Designing a minibinder against a bacterial YCII-related protein

Our target was a bacterial YCII-related domain-containing protein. Its binding site was largely helical, with small nonpolar side chains flanked by charged ones and strands running alongside.

The target sequence: MSTVYIVILTYIKPLEEIDAAIPAHVEWLKKGYAEGIFLASGRRVPRNGGVILAKSESLASLEERLREDPFQRLKLATADIIPFEPSMKTERLANVF

The starting minibinder, 63 residues long: SIAEAFRKMGEAENDEEYKAAIAELRRLAREEGLEEDLAASLRFFESLTLEERREYFRNGYGQ

Co-folded model of the target and the binder:
């Protein structure tokens, strides 16, 4: 059983500022995907933030990674992390987590 | 402020205003030590054609 993390990003600045920083945020996301840490991510509905689904070795490691997110460094969004242990999942996710 | 520079970039009506807003954003980022944090954004915005720029700021992308 491995721990999976839901990262909830909440914007605390106007959307124009968010939009201007999105390319930098996406570059940071790509590093997490390339390292196999990020599994999925997307925009919240309604658009007040985002969600990242992550598989990390620890909460501390994920927190360190999040500190480098341009949204955090520019103080554009807050991040809340919800760890959970998937006890039930569809067969298509069996090799993911 | 960096926030005002971002806003002016989205509000620009021509290339001159757009490039001026990007230059101001770069200057302010350098002054605050945030240039590396914004480098990918600056490169991206400098690369947009007028049509791509209109699409980007009309809809917003990413998270």
């Amino acid at each position: 059983m491995s721990t999976v993390y839901i990262v909830i990003l909440t914007y605390i600045k106007p959307l124009e500022e968010i939009d201007a920083a999105i390319p930098a945020h996406v570059e940071w996301l790509k590093k997490g995907y390339a390292e196999g840490i990020f599994l999925a991510s997307g925009r919240r509905v309604p658009r007040n933030g985002g969600v990242i689904l992550a598989k990390s070795e620890s909460l501390a490691s994920l927190e360190e990674r999040l500190r480098e997110d341009p949204f955090q460094r520019l103080k554009l969004a807050t991040a809340d992390i919800i760890p959970f242990e998937p006890s039930m999942k569809t067969e298509r996710l069996a090799n993911v987590f | 402020s960096i926030a005002e520079a971002f806003r002016k970039m989205g509000e620009a009506e021509n290339d001159e205003e757009y490039k001026a807003a990007i230059a101001e954003l770069r200057r302010l980022a350098r002054e605050e030590g945030l240039e590396e944090d914004l480098a990918a954004s600056l490169r991206f915005f400098e690369s947009l054609t007028l049509e791509e720029r209109r699409e980007y700021f009309r809809n917003g992308y990413g998270q």

At the outset, binder helix 3 lay across target A20, P23 and A24 and reached R73 and L74. Helices 1 and 4 met the target's acidic E16, E17 and D19, while the binder's tail reached the strands. Every structure and outcome here came from computation, and no affinity was measured. Each step mutated the best design so far, which we call the parent.

1. We began with F57M in helix 4, where the phenylalanine had no steady target contact. The variant ranked level with the parent. Methionine touched target D19 while binder Y56 stopped packing there, perhaps an even trade.

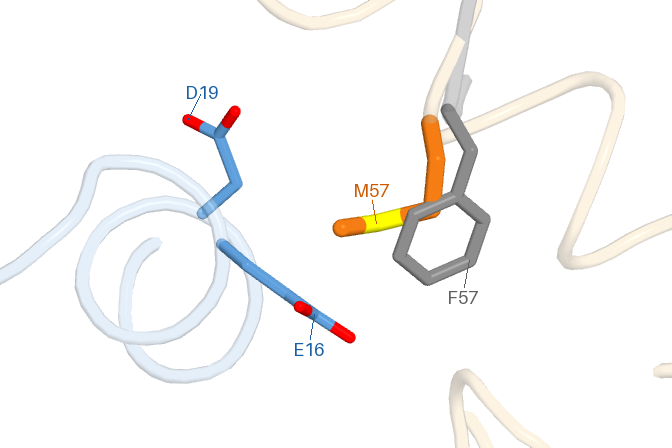
F57M near target E16 and D19, with the old side chain gray, the new one orange and target residues blue. The close-ups each come from a single predicted structure, whose polar contacts are dashed; only those that persist from model to model count as bonds in the text.

2. Next came F6H and Y61W. In helix 1, F6 rested on target E17 and A20, while Y61 in the tail grazed target I22 and R43. Predicted binding hardly changed. Histidine met target D19 and A20, and tryptophan covered I22, P23 and V26, but binder Y56 lost its hold on D19, possibly offsetting those gains.

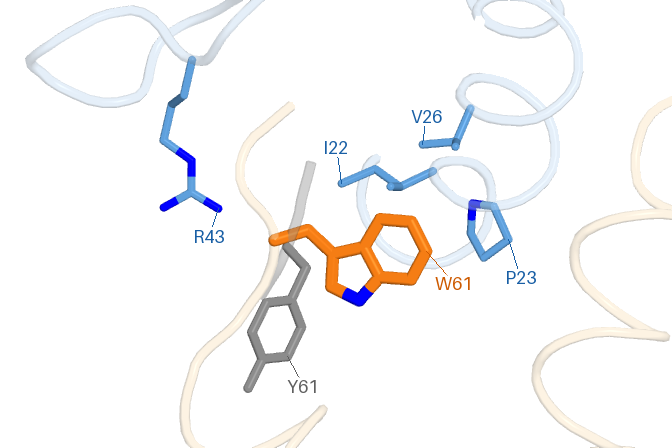
Y61W beside target I22, P23, V26 and R43.

3. L34F and S41E both changed helix 3. L34 brushed target R73 and L74, while binder S41 sat against target P23 and hydrogen-bonded to the backbone of A20 and A24. The pair ranked far lower, and the binder could not be placed reliably. Glutamate probably suited serine's close quarters poorly, although L34F may have contributed.

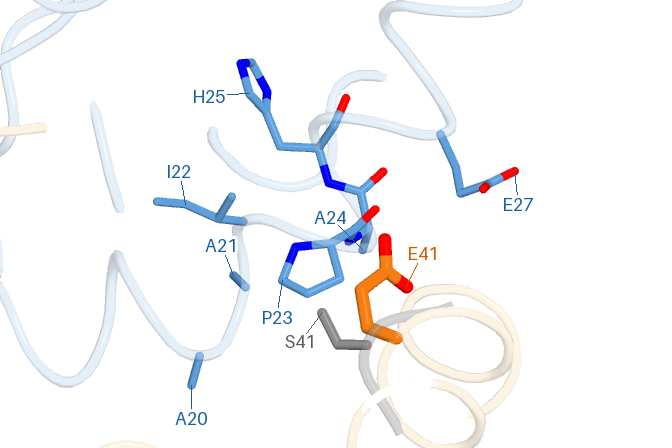
S41E laid onto the parent's pose, near target A20, P23 and A24.

4. L38S replaced a helix 3 leucine that leaned on target L74. This was predicted to be harmless. Serine only skimmed L74, suggesting that the leucine's packing was dispensable.

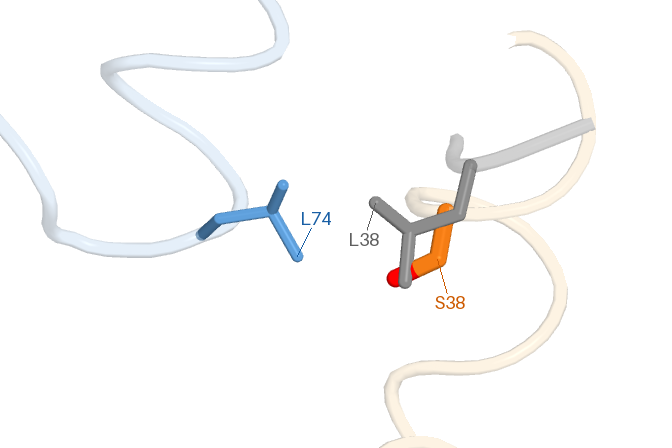
L38S beside target L74.

5. Farther along helix 3, F44D replaced a ring lying against target P23. The mutation was computed to be strongly unfavorable, leaving no dependable model of the complex. Aromatic rings pack well on proline, and a charged aspartate was probably a poor cover for that nonpolar surface.

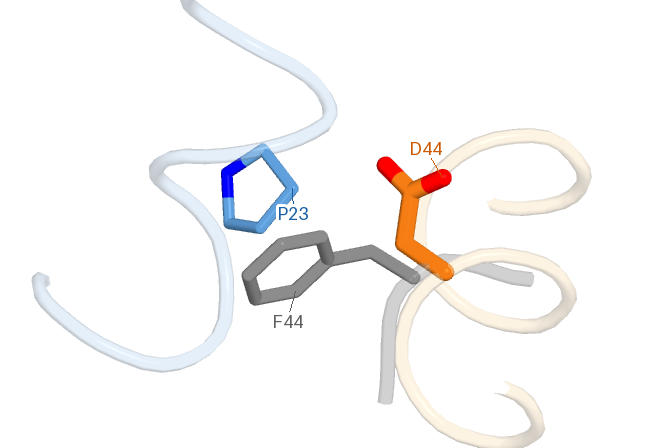
F44D laid onto the parent's pose, beside target P23.

6. We then had R7G and L38F, at residues touching target E16 and L74, respectively. The ranking stayed about the same. Glycine made no steady contact, whereas phenylalanine reached target A20, A21 and L74. The effects may have cancelled, or both may have been small.

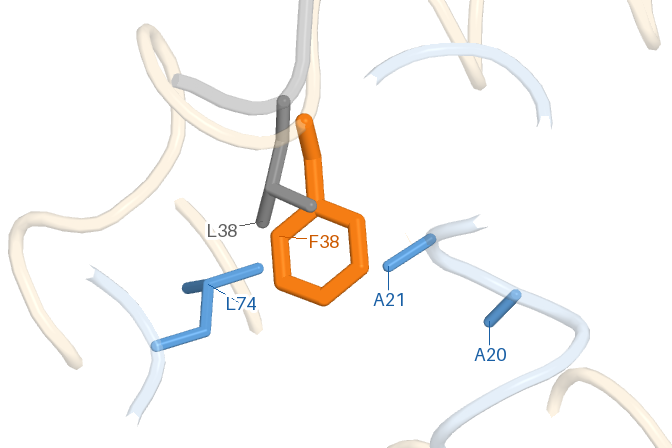
L38F with target A20, A21 and L74.

7. Y56H came with G60K. Y56 in helix 4 packed against target D19 and hydrogen-bonded to its backbone, and the backbone of G60 in the tail bonded to target R43. This variant was predicted to bind more weakly. Neither new residue kept a steady contact. Since the Y56 bond had vanished harmlessly in earlier steps, lost glycine flexibility was a plausible cause, though neither mutation was tested alone.

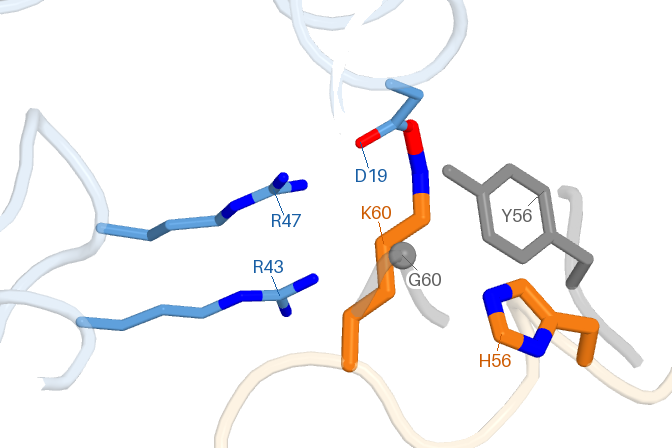
G60K and Y56H near target D19, R43 and R47, with the parent laid onto the new pose.

8. L34I and Y61H altered two glancing contacts, those of L34 with target R73 and L74 and of Y61 with target I22 and R43. The pair ranked far higher and became the parent. Isoleucine settled against target L74, as did binder D37, and the histidine backbone hydrogen-bonded to target R43. Better seating at both places may have helped, but we could not divide the credit.

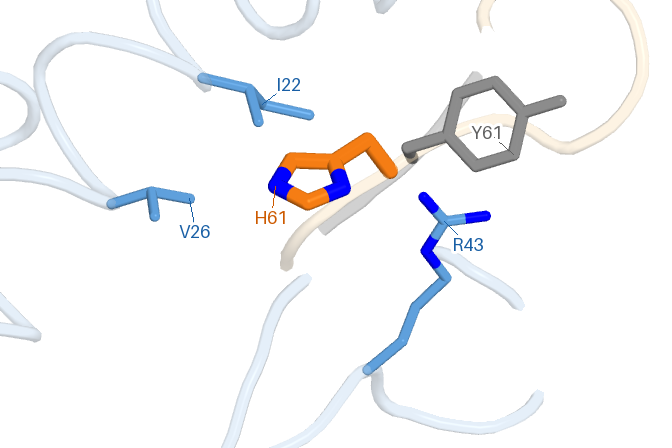
Y61H with target I22, V26 and R43.

9. A40L enlarged a helix 3 residue touching target A24 and E27. It was computed to be neutral. Leucine met the same partners, so its bulk apparently added little.

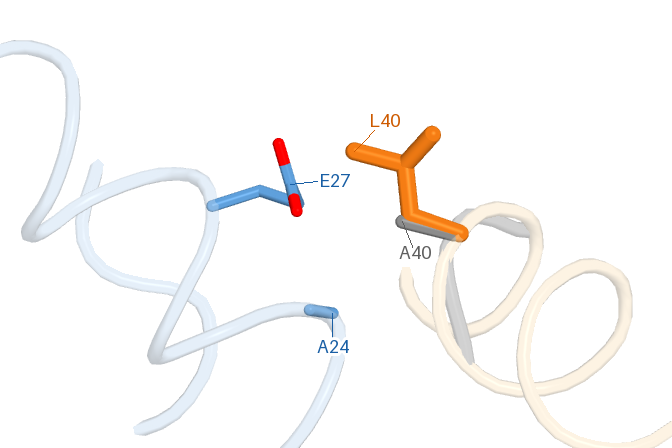
A40L beside target A24 and E27.

10. D37E lengthened the helix 3 aspartate that touched target L74 and formed a salt bridge with R73. Predicted binding held steady. Glutamate kept both interactions, suggesting that either length could deliver the negative charge.

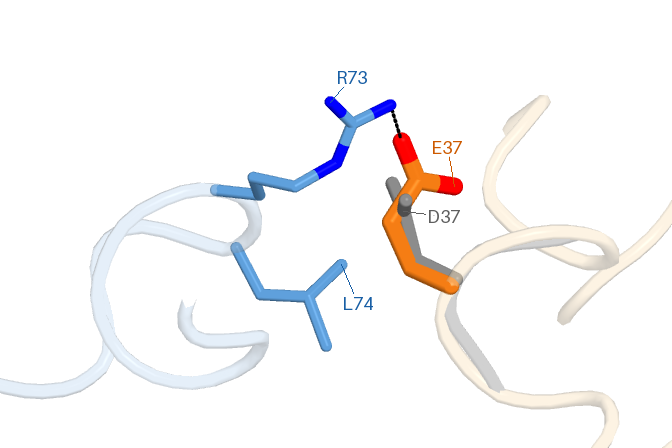
D37E with target R73 and L74.

11. G10K replaced a helix 1 glycine with no lasting target contact. The variant was predicted to bind more tightly, and we carried it forward. Lysine made no steady contact either, although binder R43 gained a salt bridge with target E27. Replacing glycine may have steadied the helix, or the positive charge may have suited the acidic target surface.

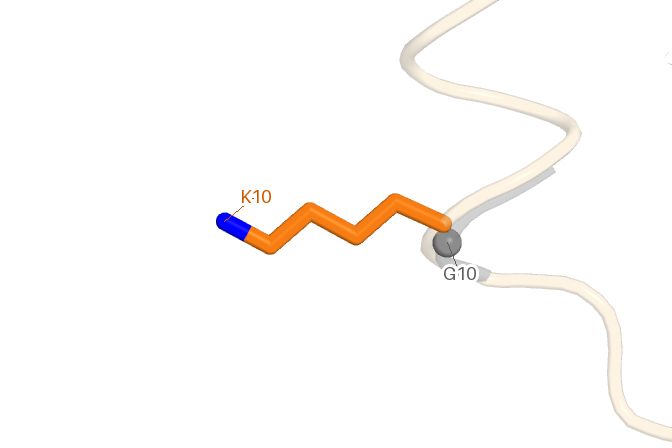
G10K, with no target residue close enough to draw.

12. F6M changed the ring that now rested on target E16, D19 and A20. The design ranked alongside its parent. Methionine reached the same residues, so an aromatic ring seemed unnecessary here.

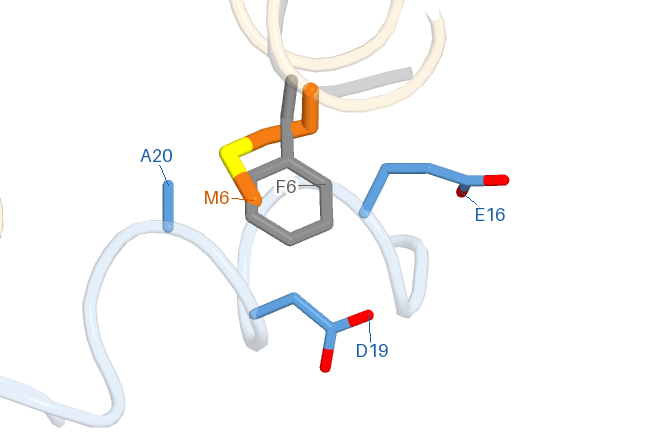
F6M against target E16, D19 and A20.

13. F6L and F44W changed that same ring and the one on target P23. Together they were predicted to be harmful. Both replacements kept their partners, so the contacts did not explain the drop.

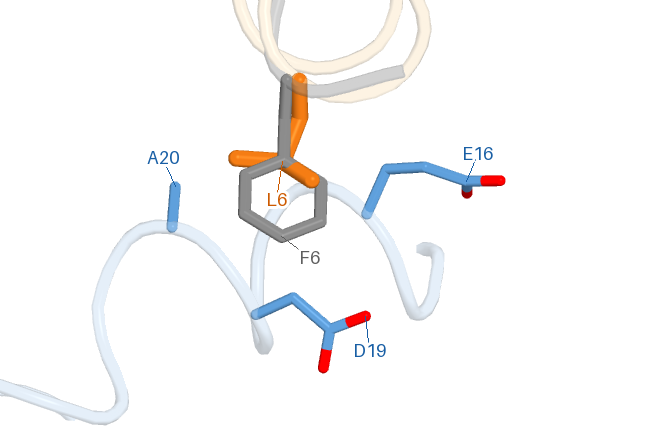
F6L with target E16, D19 and A20.

14. Back in the tail, H61L replaced the histidine whose backbone bonded to target R43. We saw no real change in rank. Leucine kept that bond and added packing on target D19 and I22, hinting that the backbone mattered more than extra side-chain contact.

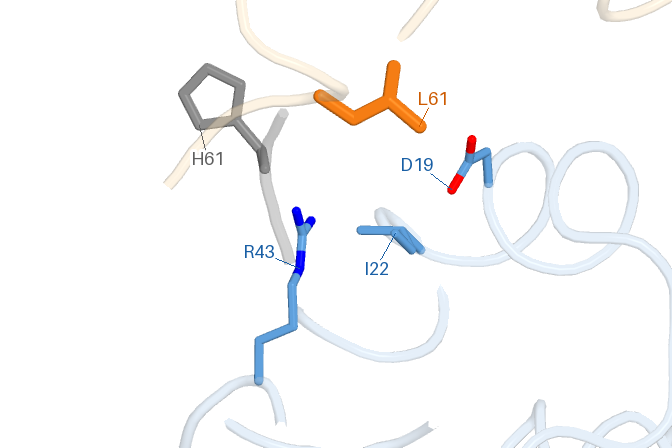
H61L near target D19, I22 and R43, with the parent laid onto the new pose.

15. I34V and A40V altered the residue on target L74 and the one on target A24 and E27. The combination was predicted to be harmless, though no better. Each valine retained those contacts, suggesting some tolerance for size.

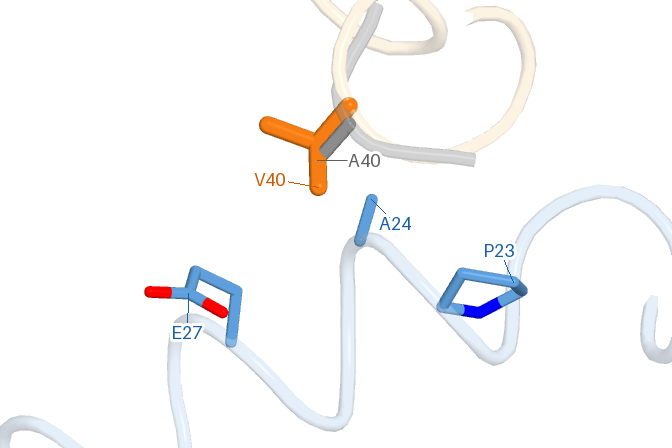
A40V near target P23, A24 and E27.

16. R53F replaced a helix 4 arginine that had no steady partner on the target. It was computed to be favorable and joined the parent. Phenylalanine also lacked a partner, but binder Y56 now packed against target I22, and binder F57 against target D19. The benefit was probably indirect, through the positioning of helix 4.

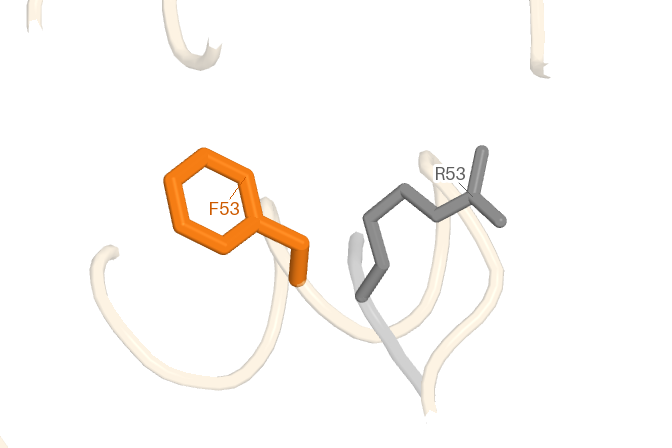
R53F, with no target residue near enough to show.

17. A3L enlarged a helix 1 alanine that grazed target E16 and E17. The variant ranked lower. Leucine did pack against E16, but a larger nonpolar group may have been a poor neighbor for acids that prefer water.

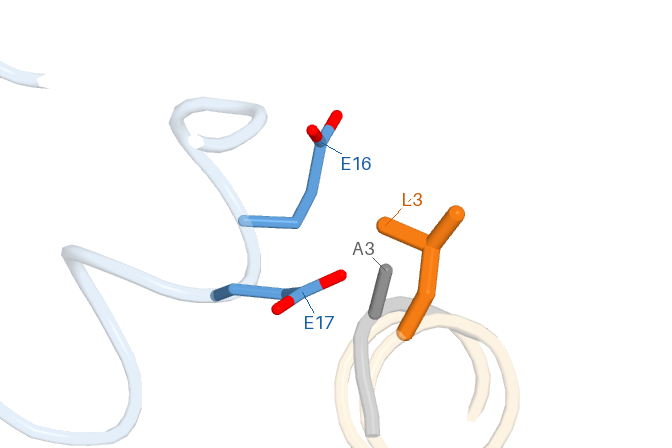
A3L beside target E16 and E17.

18. A3D changed that same alanine, while F6V replaced the ring on target E16, D19 and A20. Weaker binding was predicted. Aspartate touched target E16 and lay near the like charge of E17, and valine lost D19, although binder K10 gained a salt bridge to it. Repulsion, reduced packing or both could have been responsible.

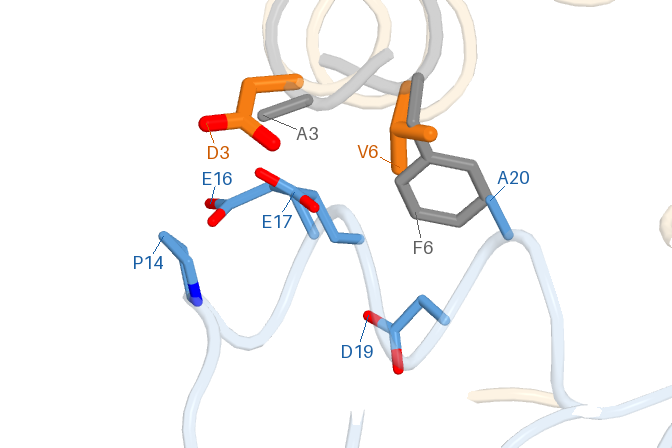
F6V and A3D near target E16, E17, D19 and A20.

19. S41D replaced the binder serine bonded to the backbone of target A20 and A24. This variant was predicted to bind much more weakly. Aspartate pressed against target A20, A21, P23 and A24 but kept only the bond to A24, and helix 3 lost packing on target E27 and R73. As with glutamate earlier, a larger, charged group probably fitted poorly where a hydroxyl had served.

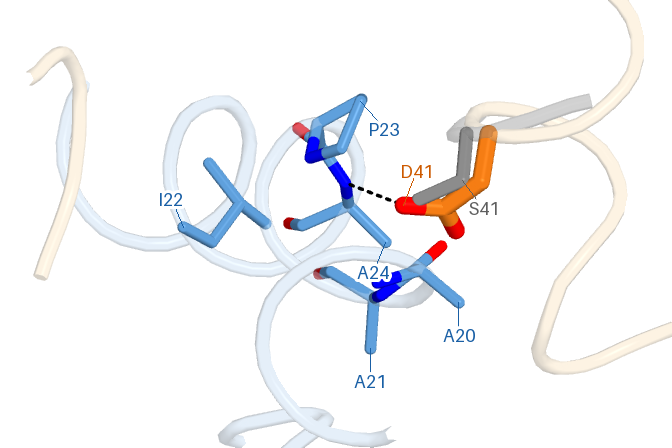
S41D among target A20, A21, I22, P23 and A24.

The best design was the one from step 16, which carried G10K, L34I, R53F and Y61H. It ranked far higher than the start, and its interface was predicted with confidence.

Its sequence: SIAEAFRKMKEAENDEEYKAAIAELRRLAREEGIEEDLAASLRFFESLTLEEFREYFRNGHGQ

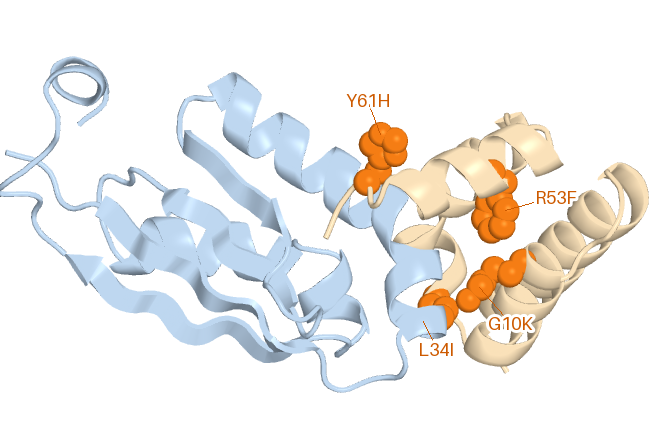
The final complex, with the target pale blue, the binder pale orange and side chains that differ from the start as orange spheres.

So what did this target want from a binder? At the center, the predictions favored a small hydrogen-bonding serine at binder position 41, against target A20 and A24, and phenylalanine at 44, over target P23. Acidic residues at these positions accompanied the largest losses and were the clearest thing to avoid.

Around that center, the favored designs had a branched nonpolar residue at 34 on target L74, an acid of either length at 37 beside target R73, and phenylalanine or methionine at 6. They kept alanine at 3, where added bulk or negative charge looked risky. They also retained Y56 and G60, with histidine or leucine at 61 offering its backbone to target R43. Binder positions 38 and 40 were forgiving. Finally, the predictions favored lysine at 10 and phenylalanine at 53, although neither steadily touched the target, while simply adding contacts often brought no gain.